Mutations in a minibinder against ribosomal protein N-acetylase

The target is ribosomal protein N-acetylase from Microbacteriaceae.

Target sequence: MTIHTARTTLEPISPALARRIVERDEREGDAWHPEYPLADELGPLRGHAASTDHDPVFTLYLVRDAAGLAVGGFGFFGPPDSTGAVEFGYGLIPAARGVGLATEVVVAALAAARAHGASRAIADTDVANTASQRVLLKAGLAEVRRSGSTVCFAGELRP

Starting binder sequence: SPEEDLEILEFILRKFLRYARTNSDLKKLVDVDNFTLEDFVDRADEIMEFFSFFLSEKQVKEFMAARKRRLAQ

The two are predicted to dock like this:
Amino acid sequence: MTIHTARTTLEPISPALARRIVERDEREGDAWHPEYPLADELGPLRGHAASTDHDPVFTLYLVRDAAGLAVGGFGFFGPPDSTGAVEFGYGLIPAARGVGLATEVVVAALAAARAHGASRAIADTDVANTASQRVLLKAGLAEVRRSGSTVCFAGELRP
Amino acid sequence: SPEEDLEILEFILRKFLRYARTNSDLKKLVDVDNFTLEDFVDRADEIMEFFSFFLSEKQVKEFMAARKRRLAQ
């Protein structure tokens, strides 16, 4: 399912596309920014390329900017669990940061998750990554736990 | 400290079980309703071949160090 925001489009990543992104196999029409993909996306993309589970909503997305370039990713790490929680991660290339795009992407993706049966969202980030923590706060999540170098954010998804 | 190590191990186990309940590739590895921390510690090398894709490099390093210390006890 494609998700639209004011300035971006989140396109679902097929397993075949995930493999091509990991292998840096850009083809005509892909329109990947030179900084895409981020190093932190490679693990999830490799797992997605090898996965046999494919949810149309609770999946990995590439983020395209207004010019149509892939500048980041957003991912759900599975459908809602028995408590209604989804876990997610995101990242934008350095050139796309500092203009509120990450918050815009997260808010829109969580609204889509709520519309498709999620009632709670969870994300973790590094305790040193203050930019990510601010994005999560702006998206309505709150710090709930720390474990080692990881800080965990969670919140309810409002109608 | 052993308490800090336990917190790291339990955090990663909780994350694994959440994903394994909804991911058929992970679900095949374990019986999620009867999977204990000691099972996870004992089988971590097998499980992390795939599950590490869901973790940062730093999380993997912290987990494996905590696991190694626990196994040495």

All structures and binding effects described here are computed predictions, and none has been measured.

Problem: How does E62T, in the binder's fourth helix, compare with the starting design?

Solution: It is disfavored by the calculation. E62 lies against target G148 and S149 and hydrogen-bonds to both the backbone and side chain of S149. The variant cannot be placed reliably on the target, but threonine may be too short to make those bonds. The starting design remains the running best.

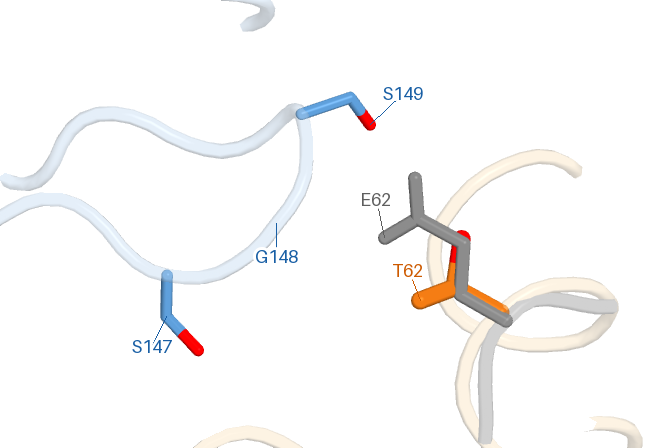
E62T is overlaid on the earlier design's pose, with the old side chain gray, the new one orange and target S147, G148 and S149 blue. Throughout, dashed lines are the polar contacts of just the one model drawn; the text goes by what most predictions agree on, which may be fewer bonds.

Problem: What happens with F53D, in the binder's third helix?

Solution: The calculation disfavors it, and F53 stays. The phenylalanine rests on G43 and R46 of a target helix, while the variant's binding geometry is uncertain. One possibility is that a short, charged side chain is costly to shield from water against this helix.

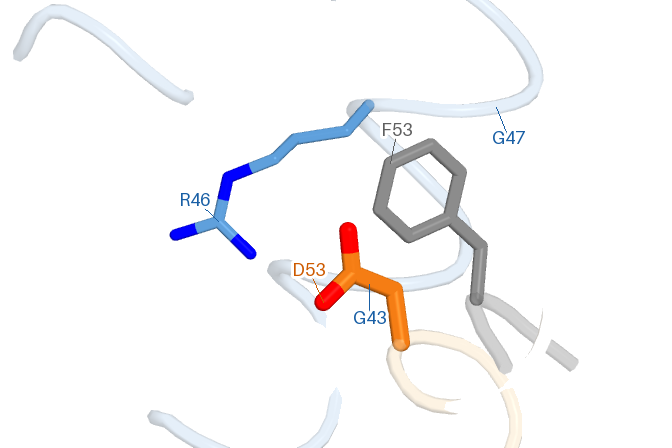
F53D is shown with target G43, R46 and G47.

Problem: How does the binder fare with R18V, in its first helix?

Solution: This mutation is disfavored and set aside. R18 forms salt bridges with target D81 and E87. No dependable model of the variant complex emerges, but a small, uncharged valine cannot pair with these acids, which probably explains the result.

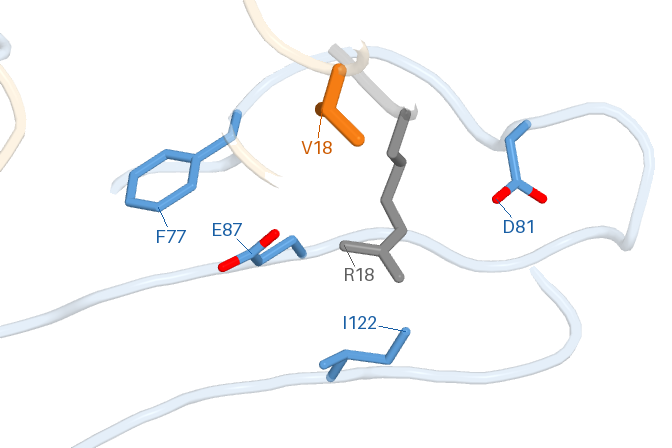
R18V appears beside target F77, D81, E87 and I122.

Problem: What is the effect of E62Q, which turns the acid in the binder's fourth helix into an amide?

Solution: The calculation favors the running best over this variant. Glutamine has about the reach of glutamate, so the charged group may be the better acceptor for hydrogen bonds from target S149. That reading is tentative because the variant's placement is unresolved.

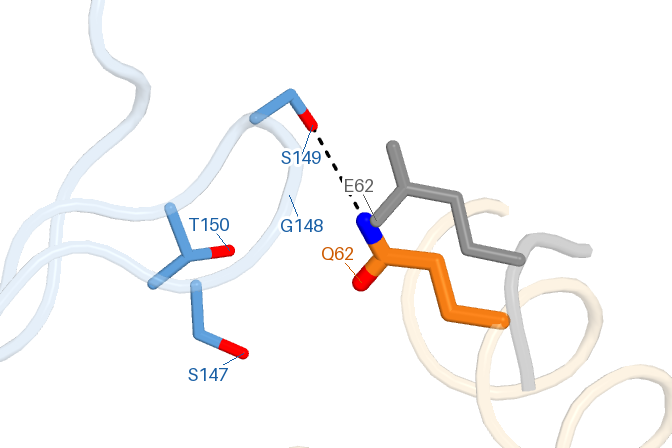
E62Q is drawn with target S147, G148, S149 and T150.

Problem: What follows from T22V, in the binder's first helix?

Solution: It is strongly favored by the calculation and joins the running best. T22 touches target P79, and V22 touches both P79 and D81 in the same loop. Valine keeps threonine's branched shape but has a methyl in place of the hydroxyl, which likely suits the nonpolar proline ring.

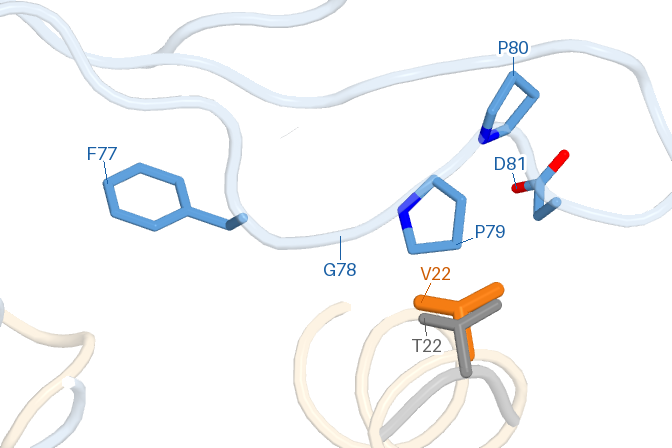
T22V is shown by the target loop from F77 to D81.

Problem: With V22 in place, how does E62Y in the binder's fourth helix fare?

Solution: The calculation strongly disfavors it, so E62 is kept. Glutamate still nestles against target S149 and hydrogen-bonds to it, whereas the tyrosine variant has no trustworthy bound arrangement. A bulky, neutral ring may be unable to reproduce that close polar fit.

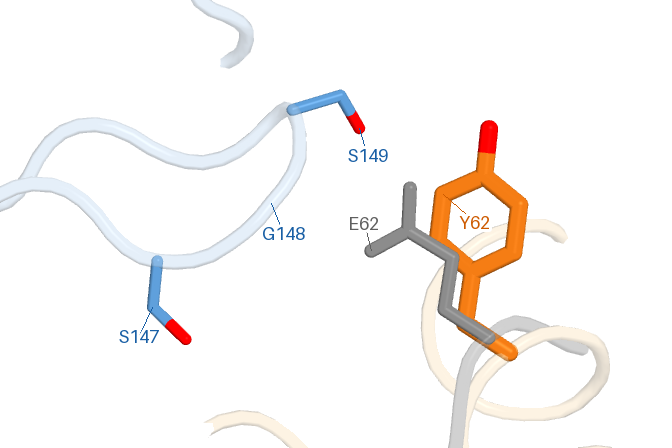
E62Y appears with target S147, G148 and S149.

Problem: What does the charge reversal E7K do in the binder's first helix?

Solution: This step is disfavored and is not carried forward. Both residues make a backbone hydrogen bond with target S147, though elsewhere binder F50 loses contact with target G47. The local contacts do not explain the outcome, but a positive charge may be unwelcome near target R145.

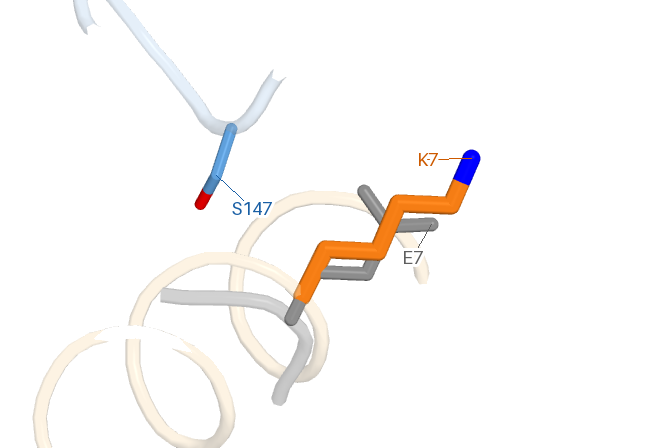
E7K is drawn next to target S147.

Problem: How does Y19I, also in the binder's first helix, compare with the running best?

Solution: The calculation favors it by a wide margin, and the running best now carries Y19I+T22V. Y19 lies against target F77 and E87, while I19 touches only F77. Binder K15 gains packing against target E87 and binder V22 against target G78, although binder F50 leaves target G47. A compact hydrophobic side chain may cover F77 while letting its neighbors settle closer.

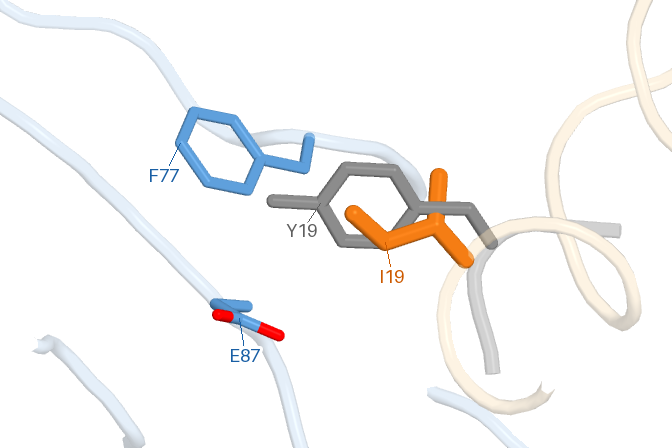
Y19I is shown with target F77 and E87.

Problem: What comes of F54R, in the binder's third helix?

Solution: It is heavily disfavored, and F54 stays. That ring meets target F77, as binder I19 does. The calculation cannot settle how the variant binds, but arginine plausibly disrupts this small hydrophobic cluster by bringing a charge into it.

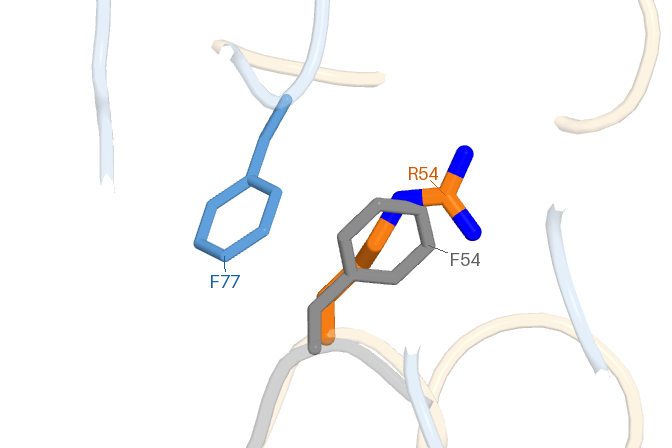
F54R appears beside target F77.

Problem: What happens when E7D shortens an acidic side chain in the binder's first helix?

Solution: The calculation favors the mutation, which enters the running best. D7 keeps the backbone hydrogen bond that E7 makes with target S147, and adds another hydrogen bond to S147 and a salt bridge with target R145. The shorter side chain seems to position its carboxylate better along this strand.

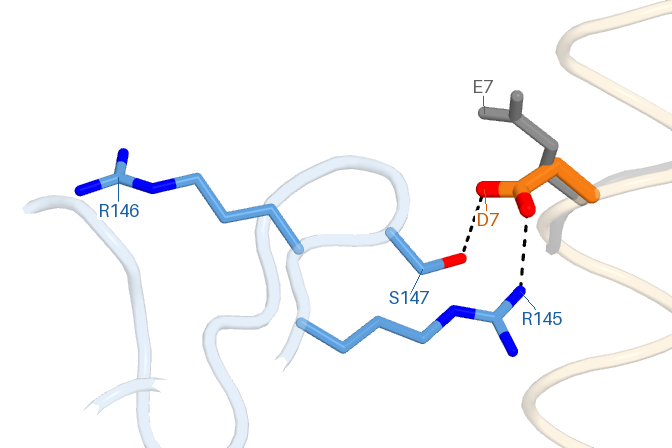
E7D is drawn with target R145, R146 and S147.

Problem: How does I19M, in the binder's first helix, turn out?

Solution: Methionine is disfavored, so I19 remains. Either residue contacts target F77, but in the variant binder V22 loses target G78. New hydrogen bonds from binder D25 to target T52, and renewed contact of binder F50 with target G47, apparently do not compensate. Branched isoleucine may fit more snugly than a longer, flexible chain.

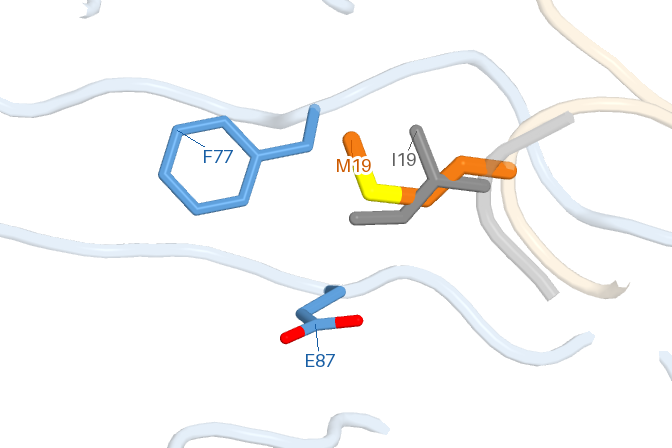
I19M is shown near target F77 and E87.

Problem: What is the result of V22P, in the binder's first helix?

Solution: The calculation strongly disfavors it, and valine is retained. V22 touches target G78, P79 and D81, whereas P22 reaches only P79, although binder D25 gains hydrogen bonds to target T52. Reduced coverage of the loop is a likely cause, and proline, lacking a backbone amide hydrogen, may also strain the helix.

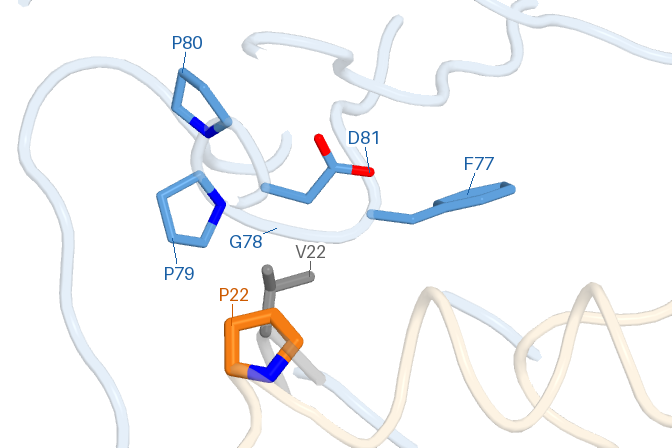
V22P appears with the target loop from F77 to D81.

Problem: What does K58H do in the binder's fourth helix?

Solution: It is neither favored nor disfavored, and the running best keeps K58. Lysine forms a salt bridge with target D126 and leans on target S149, while histidine hydrogen-bonds to D126. Binder D25 gains hydrogen bonds to target T52 but also nears the like charge of target D53. Either polar link to D126 may suffice, or the gains and losses may cancel.

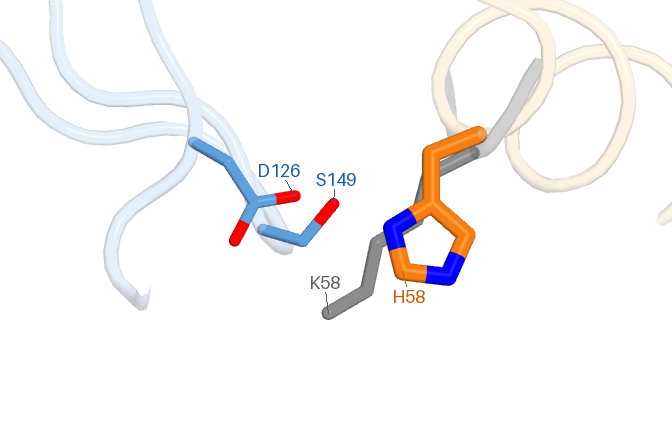
K58H is drawn beside target D126 and S149.

Problem: How does E62Q in the fourth helix fare now that the binder carries E7D+Y19I+T22V?

Solution: Once again the calculation disfavors it, and E62 stays. Q62 preserves the hydrogen bonds to the backbone and side chain of target S149 but loses the packing against it. This suggests that a neutral amide makes a weaker version of the carboxylate's interaction.

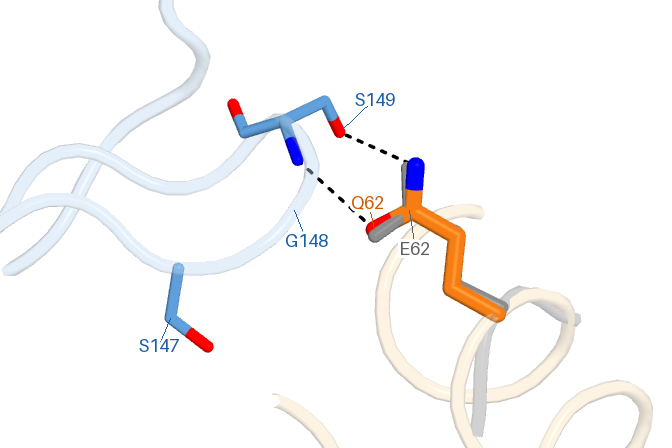
E62Q is shown with target S147, G148 and S149.

Problem: What follows from Q59Y, in the binder's fourth helix?

Solution: This step is strongly disfavored and dropped. Q59 hydrogen-bonds to target D124 and T150, while Y59 bonds to target S147 and merely rests against T150. Elsewhere, binder F11 gains contact with target D124, and binder S24 loses its hydrogen bond to target D53. The ring probably cannot bridge the two strand residues as the amide does.

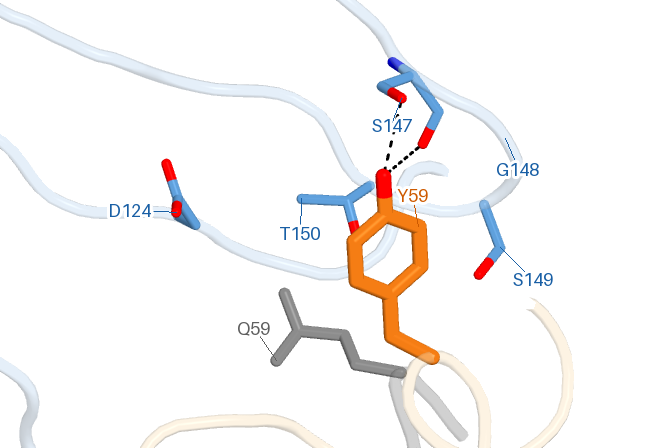
Q59Y appears with target D124 and S147 through T150.

Problem: What happens when F53G removes a side chain from the binder's third helix?

Solution: The calculation is about indifferent, and the running best is unchanged. F53 covers target G43, R46 and G47, whereas glycine only grazes target G43 and P44. Binder K15 gains contact with target F77, and binder D25 hydrogen-bonds to target T52. These gains may offset the loss, or the ring may contribute little, which would point to the introduced aspartate as the trouble with F53D.

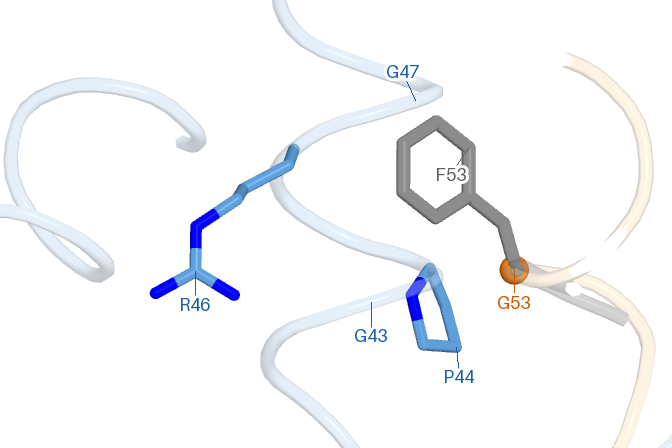
F53G is drawn with target G43, P44, R46 and G47.

The best design overall carries E7D+Y19I+T22V. The calculation strongly favors it over the start and models its interface with confidence.

Final binder sequence: SPEEDLDILEFILRKFLRIARVNSDLKKLVDVDNFTLEDFVDRADEIMEFFSFFLSEKQVKEFMAARKRRLAQ

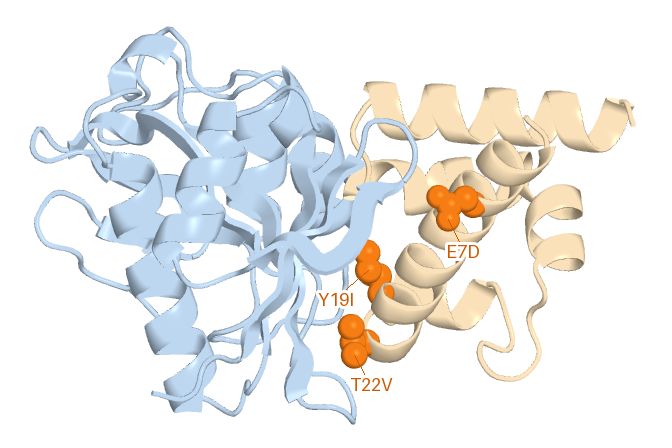
The final complex is shown with the target pale blue, the binder pale orange and the side chains changed by E7D+Y19I+T22V as orange spheres.

Against the target loop from F77 to D81, the predictions favor hydrophobic binder side chains: compact, branched I19 and V22, together with aromatic F54. They disfavor longer tyrosine or methionine at 19, threonine or proline at 22, and arginine at 54.

Along the target's strands and the turn at S149, they favor polar groups of matching charge and reach. Binder D7 pairs with target R145 and S147, binder R18 with target E87, binder Q59 with target D124 and T150, and binder E62 with target S149. Lysine at 7, valine at 18, tyrosine at 59 and every tested replacement for glutamate at 62 are predicted to weaken binding.

Binder F11 sits on the target strands and binder K15 pairs with target E87 and D124 in the model, but neither is varied, so their importance is untested. The predictions leave more freedom at binder position 58, where histidine does about as well as lysine, and at 53, where glycine is tolerated but aspartate is disfavored.